# Trial log: a 68-residue minibinder against a thioredoxin domain-containing protein

The target is a thioredoxin domain-containing protein from Euphyllophyta.

Target sequence: MTSEVLPIGSRAPYFELPEPATGNTWRLDNFSDKQALLVMFICNHCPYVVHLKKAFTDFAKDYLSKGLGIVAISSNSIKSHPQDGPQFMAADAKQYGYPFPYVYDESQSVAKAYGAVCTPDLFLFKKVADGFVLVYHGQFDDSRPRNGQPVTGKDMRAAVDCVLSGNEITFPPKPCVGCSIKWA

Starting binder: QPSFEELFDEEFEERLYRIFNDAQRRYGLSAEELVELNEVAYQAMMELDDPEEVLRFIREFAEERLSQ

Predicted complex (target, then binder):
Amino acid sequence: MTSEVLPIGSRAPYFELPEPATGNTWRLDNFSDKQALLVMFICNHCPYVVHLKKAFTDFAKDYLSKGLGIVAISSNSIKSHPQDGPQFMAADAKQYGYPFPYVYDESQSVAKAYGAVCTPDLFLFKKVADGFVLVYHGQFDDSRPRNGQPVTGKDMRAAVDCVLSGNEITFPPKPCVGCSIKWA
Amino acid sequence: QPSFEELFDEEFEERLYRIFNDAQRRYGLSAEELVELNEVAYQAMMELDDPEEVLRFIREFAEERLSQ
Repeated sequence: MTSEVLPIGSRAPYFELPEPATGNTWRLDNFSDKQALLVMFICNHCPYVVHLKKAFTDFAKDYLSKGLGIVAISSNSIKSHPQDGPQFMAADAKQYGYPFPYVYDESQSVAKAYGAVCTPDLFLFKKVADGFVLVYHGQFDDSRPRNGQPVTGKDMRAAVDCVLSGNEITFPPKPCVGCSIKWA
Repeated sequence: QPSFEELFDEEFEERLYRIFNDAQRRYGLSAEELVELNEVAYQAMMELDDPEEVLRFIREFAEERLSQ
């Protein structure tokens, strides 16, 4: 095992990260009024993320009013991959109309705390009295570049629907497939 | 028939990144132009079966955009 997976039932690690598009700072507790929180590790350049970006926006539009909070995080090193940097994150958020904050993890400490390894890497939490606990860590859907499967969000939609309805997620998660996070 | 992952592996990603970085350094692409270049690269990877053809196409596309 080459990385530590955040176990189901783990508390959501804290974050306090800048949103390049607005200059706002986003913290975990900004989502305290939500029933669920989706933390998405993504980037600008990865073809597995590009494949899904428009669908992330569509998915978010379906769920933000239903008690789901969403935050997207880029943790890629800008020394090796400057195209993933803050000014380009702002442009990407505008291009794809992200209705959720897209925040920059410059130190990569948030990615490490979550045990994130790739982009996309998707962590769904449910609200508990004093934070959030992990209930799903898995793919958005079966769609991959060139595999002929439509981008639907099937797996993530099913997981979120369970959490928002107060039900247990009973199907096994399938792992995310993506580009490695670019570590400094 | 190789999969997307077999055609466009980590080595390919590094080579594509170098093309983007070289274009940014030589021509000073705007943030919007880099978003577009990334979308064009993704579409080429969806349409072409040869990683070398994709890299050549993207290099030529970047050069054409900046030849003005």

The structures and rankings described here are computed by a structure prediction model, not measured, and real binding may differ.

## Around His81 and Arg146

Trial 1 takes the starting binder as the parent and makes two swaps, Tyr17Arg + Met45Ala. The pair ranks lower, so the parent stays. In the parent, the side chain of Tyr17, in helix 1, hydrogen-bonds to the backbone of the target's Ser80 and packs against Ser80, His81, Pro82 and Gln83. Arg17 keeps the hydrogen bond but packs only on His81. In helix 2, Ala45 loses Met45's packing on the target's Pro47, though its backbone still hydrogen-bonds to Arg146. Less packing at both positions is a plausible reason.

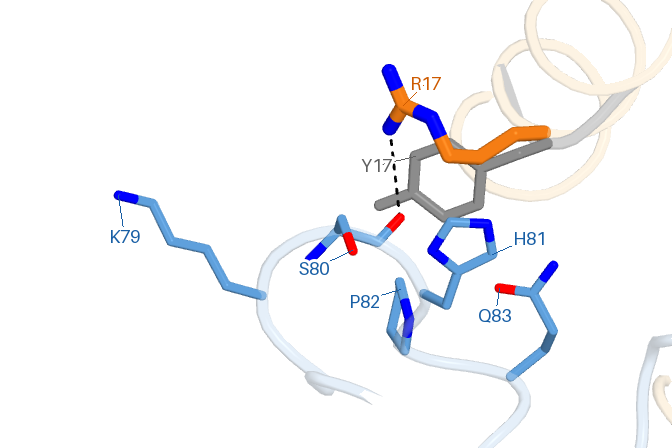
Close-up of Tyr17Arg, with the old side chain gray, the new one orange and the target's Lys79, Ser80, His81, Pro82 and Gln83 blue. Throughout, dashed lines are the polar contacts of just the one model drawn; only those that persist from model to model count as bonds in the text.

Trial 2 tests Phe4Glu + Ala31Leu, which ranks far lower than the parent and is dropped. Phe4 sits in the binder's first loop, against the target's Pro47, Tyr48, Pro145 and Arg146. Glu4 loses Pro47 but gains a side-chain hydrogen bond to the backbone of Arg146. Leu31, in helix 2, touches Gln87, Phe88 and Ala91, where Ala31 touched only Phe88. Elsewhere, the binder's Glu5 no longer packs on Tyr48, and Glu39 loses its hydrogen bond to Gln95. A charged group probably suits this largely nonpolar and aromatic patch less well than a ring does.

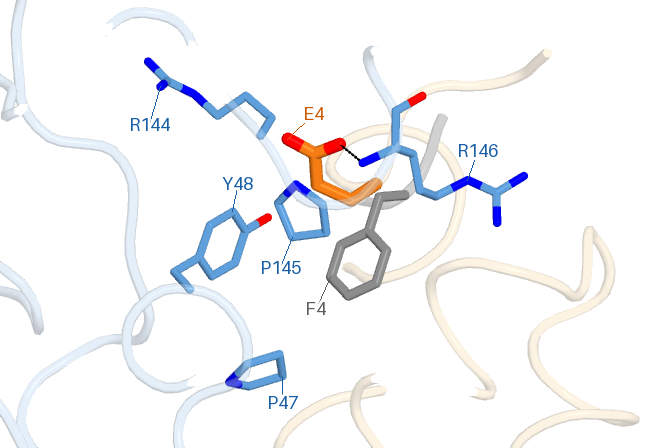
Close-up of Phe4Glu beside the target's Pro47, Tyr48, Arg144, Pro145 and Arg146.

## The Tyr48 and Ser180 edge

Trial 3 swaps Glu5Leu + Glu10Tyr. It ranks lower, and the parent is unchanged. Glu5, in the first loop, packs on the target's Tyr48, while Glu10, early in helix 1, hydrogen-bonds to Ser180. Leu5 only grazes Tyr48, and Tyr10 finds no lasting partner on the target. The lost polar contact with Ser180 may contribute, but the two swaps cannot be separated.

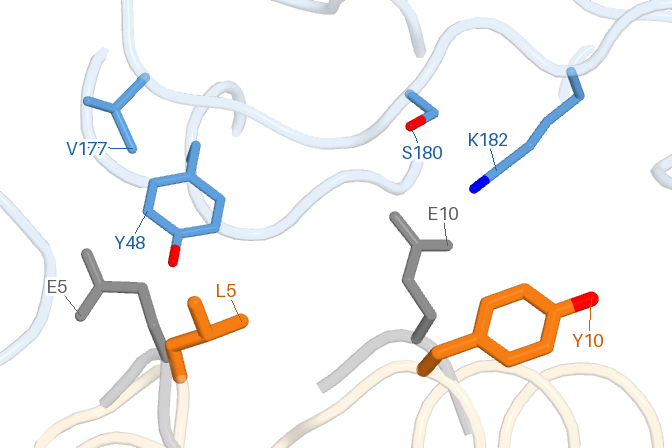
Close-up of Glu5Leu and Glu10Tyr near the target's Tyr48, Val177, Ser180 and Lys182.

Trial 4 returns to the same two positions with Glu5Ile + Glu10Gln, and this version ranks far lower than the parent, which is kept. Ile5 brushes Tyr48 much as Leu5 does. Gln10 could in principle form a hydrogen bond, yet it holds no steady contact with the target. The contacts lost match those of trial 3, so they do not explain why the drop is larger here.

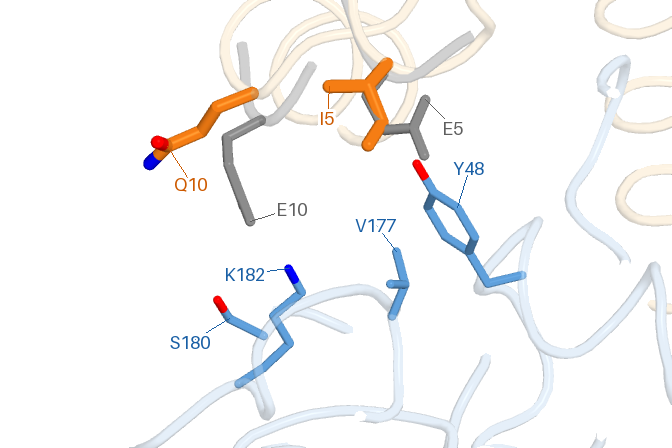
Close-up of Glu5Ile and Glu10Gln near the target's Tyr48, Val177, Ser180 and Lys182.

## Around Pro47 and His51

Trial 5 combines Glu5Gln + Tyr42Asp. The result ranks far lower, and neither swap is carried forward. Tyr42, in helix 2, packs on the target's Pro47, Val50, His51 and Pro145 and hydrogen-bonds to His51. Asp42 touches only Val50. Gln5 makes slight contact with Tyr48 and Val177. The binder's Glu13 also loses its hydrogen bond to the target's His45, and Tyr17 loses its bond to the Ser80 backbone. A small charged side chain likely cannot replace the packing of an aromatic ring.

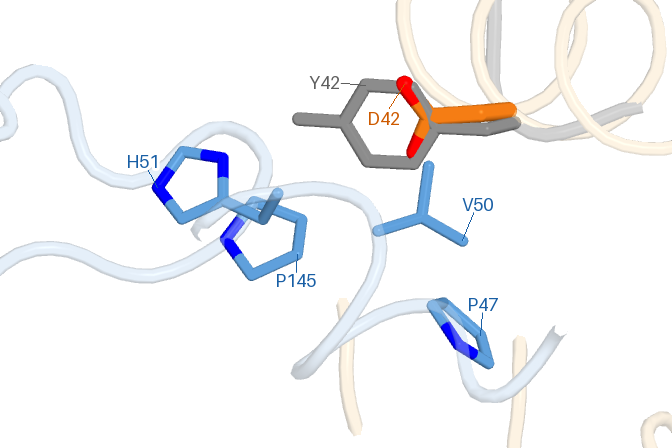
Close-up of Tyr42Asp beside the target's Pro47, Val50, His51 and Pro145.

Trial 6 makes Glu13Leu + Tyr42Gly, again ranking far lower than the parent, which remains in place. Glu13, in helix 1, hydrogen-bonds to the target's His45, packs on His45 and Cys179, and forms a salt bridge with Lys182. Leu13 packs on Pro47 instead. Gly42 has no steady contact at all. Tyr17 shifts from Ser80 toward His45. The swaps remove both a charge that pairs with Lys182 and an aromatic side chain, and either loss could matter.

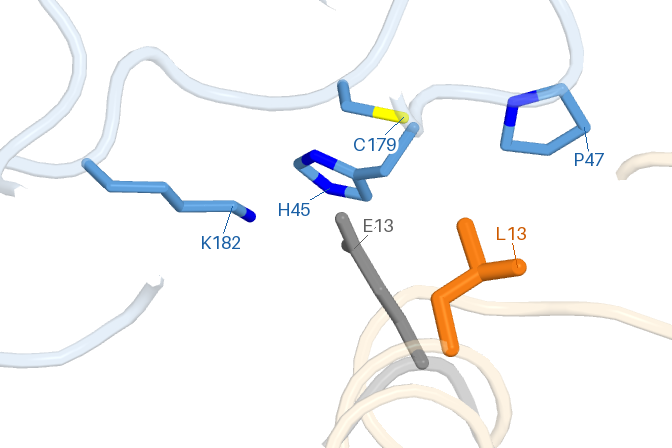
Close-up of Glu13Leu beside the target's His45, Pro47, Cys179 and Lys182.

## Around Phe88 and His45

Trial 7 pairs Leu34Met + Glu47Lys. It ranks higher, and both swaps enter the new parent. Leu34, in helix 2, packs on the target's Phe88; Met34 packs on Phe88 and Gln83. Residue 47, near the end of the same helix, only grazes Arg146 before and after. Tyr17 gives up its contacts with Ser80. The longer, flexible methionine may help by covering more of the target, but the share due to Lys47 is unknown.

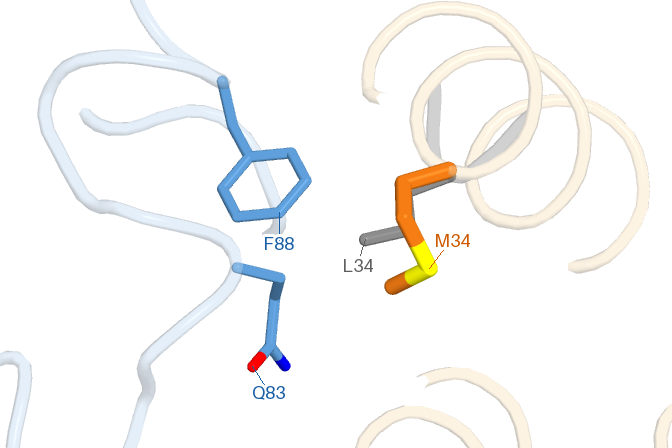
Close-up of Leu34Met beside the target's Gln83 and Phe88.

Trial 8 adds Leu7Phe + Glu32Met to this parent and ranks about level with it, so the parent stays. Phe7, in the first loop, now packs on the target's Arg146, and Met32, in helix 2, on Ala91 and Gln95; the old side chains barely reached these residues. The binder's Phe8 also gains Pro47 and Cys179, while the backbone of Met46 loses its hydrogen bond to Arg146. Gains and loss may roughly cancel.

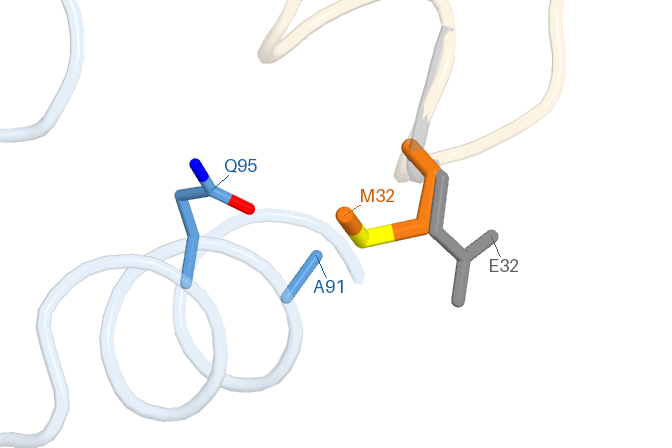
Close-up of Glu32Met beside the target's Ala91 and Gln95.

Trial 9 swaps Phe12Glu + Asn38Ile, with no clear change in rank and no change of parent. Residue 12, in helix 1, has no steady target contact in either form. In helix 2, the side chain of Asn38 hydrogen-bonds to the backbone of the target's Asn44 and packs on His45. Ile38 gives up the bond and packs on both residues. That nonpolar packing may make up for the lost hydrogen bond.

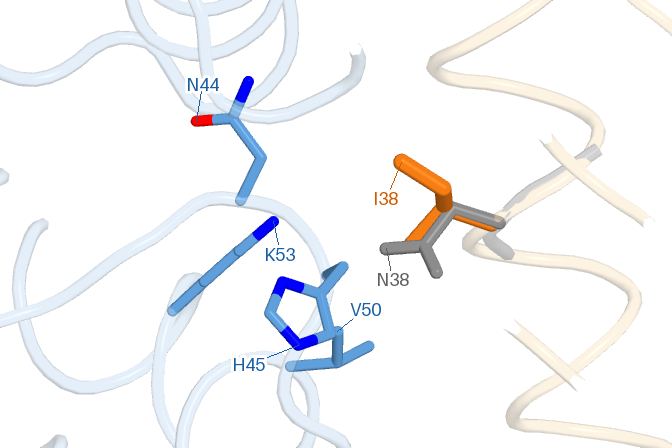
Close-up of Asn38Ile beside the target's Asn44, His45, Val50 and Lys53.

## From Pro145 across to Phe88

Trial 10 tries Phe4Ile + Glu39Asp, which ranks far lower; the parent holds. Ile4 still packs on the target's Pro47, Tyr48 and Pro145 but loses Arg146. Glu39, in helix 2, hydrogen-bonds to Gln95 and Tyr96 and packs on Tyr96, whereas Asp39 just grazes Tyr96. Glu13 also loses its bond to His45. Both new side chains are smaller than the old, which probably limits what they can cover or reach.

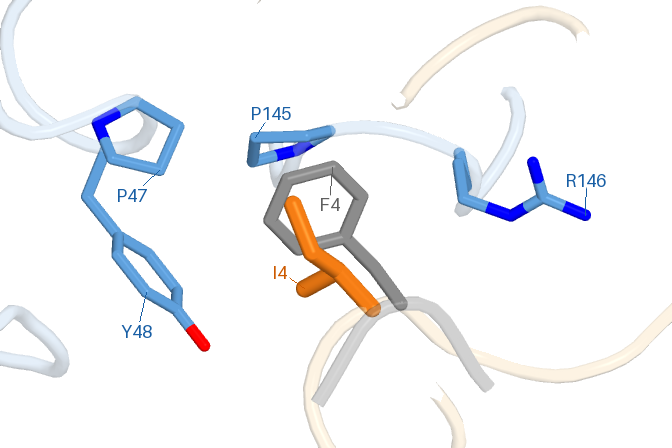
Close-up of Phe4Ile beside the target's Pro47, Tyr48, Pro145 and Arg146.

Trial 11 brings in Ala31Phe + Tyr42Arg. The design ranks far lower, and the swaps are set aside. Phe31 extends contact from the target's Phe88 to Gln87 as well. Arg42 keeps Val50 but loses Pro47, His51 and the hydrogen bond to His51. The binder's Val35 moves off Ala91 and Gln95 onto Phe88. Arginine's charged, flexible chain is probably a poor stand-in for tyrosine's ring.

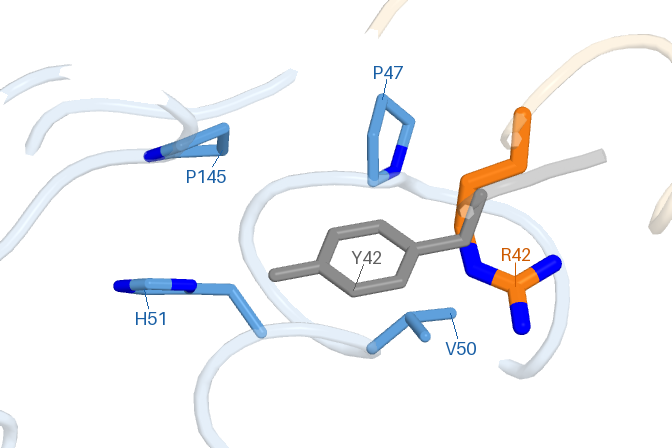
Close-up of Tyr42Arg beside the target's Pro47, Val50, His51 and Pro145.

Trial 12 keeps Tyr42 and tests Phe20Trp + Ala31Phe, ranking lower than the parent, which does not change. Trp20, in helix 1, trades packing on the target's Gln83 for His45. Phe31 again touches Gln87 and Phe88, more than Ala31 does. The contacts do not account for the drop; added bulk at both positions is one possible cause.

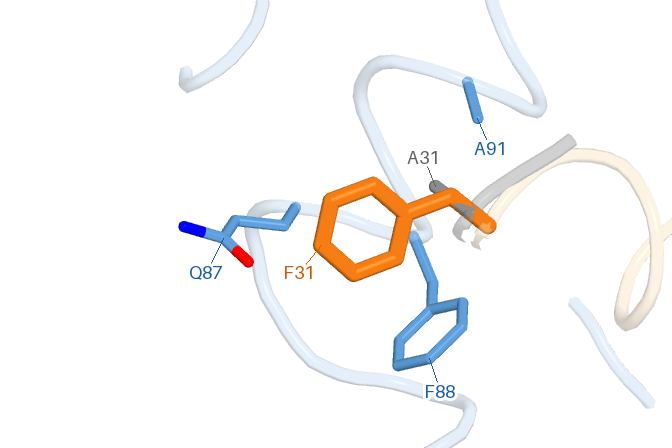
Close-up of Ala31Phe beside the target's Gln87, Phe88 and Ala91.

## Helix 1 between His45 and Gln83

Trial 13 makes Tyr17Leu + Glu39Gln and ranks about the same as the parent, which is retained. In this parent, Tyr17 hydrogen-bonds to the target's His45 and packs on His45, His81 and Gln83. Leu17 keeps only His81. Gln39 holds the hydrogen bond to Tyr96 but loses the one to Gln95. Glu13 also leaves Cys179. Several contacts vanish without a clear cost, and nothing in the contacts explains why.

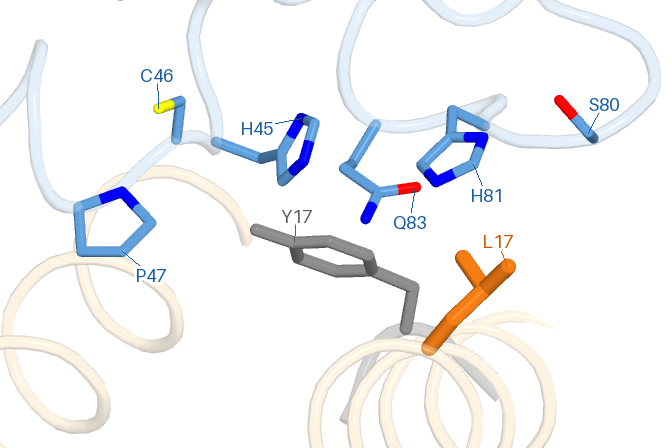
Close-up of Tyr17Leu beside the target's His45, Cys46, Pro47, Ser80, His81 and Gln83.

Trial 14 combines Asn21Asp + Asn38Ile. This pair ranks higher and becomes the new parent. Asn21, in helix 1, packs on the target's Pro82; Asp21 instead packs on and hydrogen-bonds to Gln83. Ile38 packs on Asn44 and His45, as in trial 9, where it came with Phe12Glu and the rank held level. The binder's Gln24 gains Phe88, and Val35 gains Asp92. The new polar contact with Gln83 may help, though neither swap is tested alone.

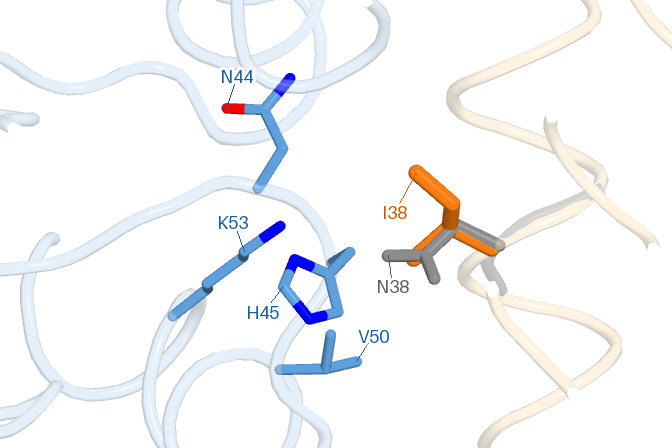
Close-up of Asn38Ile beside the target's Asn44, His45, Val50 and Lys53.

Trial 15 swaps Glu14Arg + Ser30Val. It ranks lower, leaving the parent as it was. Glu14, in helix 1, hydrogen-bonds to the target's His81 and forms a salt bridge with Lys182; Arg14 has no steady contact. Ser30, in the loop between the helices, grazes Phe88, and Val30 does not hold even that. Glu13 loses His45 and Cys179 contacts too. Placing a positive charge near Lys182 is a likely drawback.

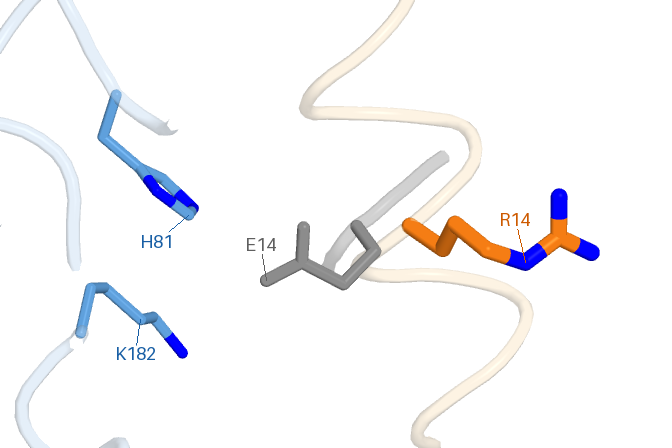
Close-up of Glu14Arg beside the target's His81 and Lys182.

## Lys182, Pro47 and Phe88

Trial 16 tests Glu13Lys + Tyr42Arg, and the outcome ranks far lower than the parent, which stays. Lys13 loses the salt bridge to the target's Lys182 and the contacts with His45 and Cys179, packing on Pro47 instead. Arg42 again touches only Val50. Glu5 gains a hydrogen bond to Tyr48. At position 13, like charges probably repel, but the tyrosine is lost at the same time.

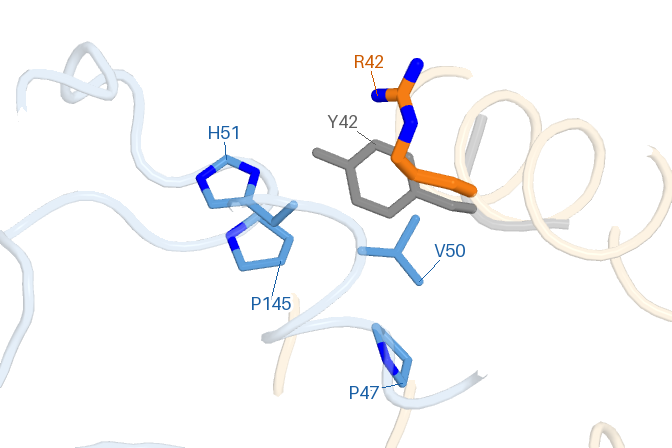
Close-up of Tyr42Arg beside the target's Pro47, Val50, His51 and Pro145.

Trial 17 swaps Ala31Ser + Met45Trp. It ranks far lower, and the parent carries on unaltered. Ser31 keeps the target's Phe88 but loses Gln87. Trp45 loses Met45's packing on Pro47, although its backbone still hydrogen-bonds to Arg146. Met46 loses its own backbone bond to Arg146, while Leu7 and Phe8 gain contacts. Tryptophan may simply be too large for the space methionine occupies.

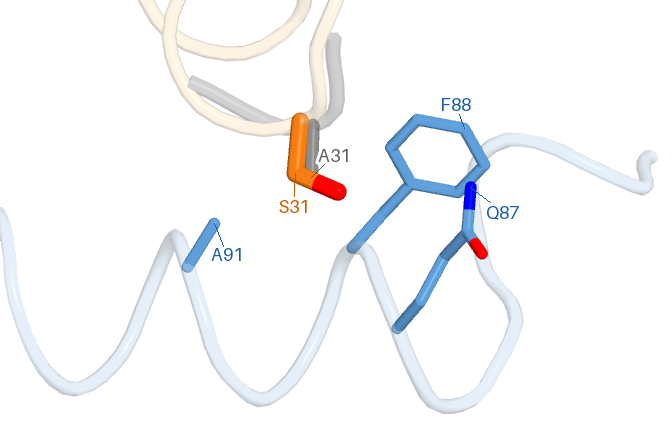
Close-up of Ala31Ser beside the target's Gln87, Phe88 and Ala91.

Trial 18 makes Glu11Phe + Gln24Phe, ranking lower than the parent. Neither swap is kept. Residue 11 has no steady target contact in either form. Gln24, in helix 1, hydrogen-bonds to the target's Gln83 and packs on Gln83 and Phe88; Phe24 packs on Pro82 and Phe88. Glu13 loses its bond to His45 and its contact with Cys179. Phenylalanine's side chain cannot form the hydrogen bond to Gln83, which may be part of the cost.

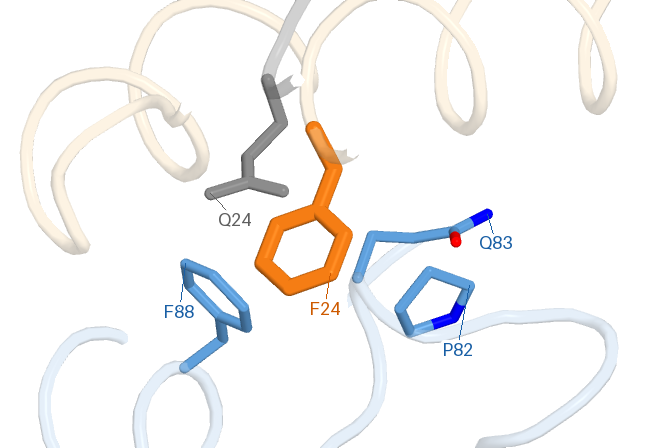
Close-up of Gln24Phe beside the target's Pro82, Gln83 and Phe88.

## The final design

The best design overall is the parent set in trial 14. It carries Leu34Met, Glu47Lys, Asn21Asp and Asn38Ile, and it ranks far higher than the starting binder.

Final binder: QPSFEELFDEEFEERLYRIFDDAQRRYGLSAEEMVELIEVAYQAMMKLDDPEEVLRFIREFAEERLSQ

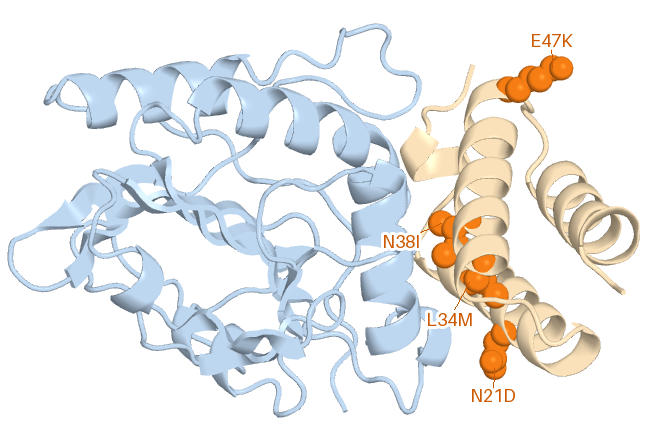
The whole final complex, with the target pale blue, the binder pale orange and the side chains that differ from the start shown as orange spheres.

## What this target wants from a binder

The predictions favor an aromatic side chain at the center of the site. Binder Tyr42 packs on the target's Pro47, Val50, His51 and Pro145 and hydrogen-bonds to His51. Aspartate, glycine and arginine there all rank far lower, each time with a second swap alongside. Phe4 covers the neighboring patch of Pro47, Tyr48, Pro145 and Arg146, and both glutamate and isoleucine rank far lower in its place, again in pairs.

Next to the target's Lys182, the predictions favor negative charge. Glu13 and Glu14 both form salt bridges with it, and designs that put leucine or lysine at 13, or arginine at 14, rank lower, though each carries another swap.

Facing Phe88 and Gln83, alanine at 31 and a flexible, nonpolar residue at 34 look suitable. Leucine, phenylalanine and serine at 31 all appear in lower-ranked designs, and the first two do so even though they add contacts, so more contact is not always an improvement. Asp21 and Gln24 supply hydrogen bonds to Gln83. Met45 packs on Pro47, and neither alanine nor tryptophan keeps that contact.

Some positions look more tolerant. Leucine at 17 and glutamine at 39 together leave the rank about level, as does isoleucine at 38 with glutamate at 12. Isoleucine at 38 is also in the final design, but its own share is unresolved. Glu5 is best left alone on this evidence, since its three replacements all sit in lower-ranked pairs.

In short, the predictions favor keeping the aromatic residues at 4 and 42 and the acids at 13 and 14, and avoiding positive charge near Lys182 and bulk at 31. Because every trial changes two residues at once, testing these swaps singly would be the natural way to firm up the lessons.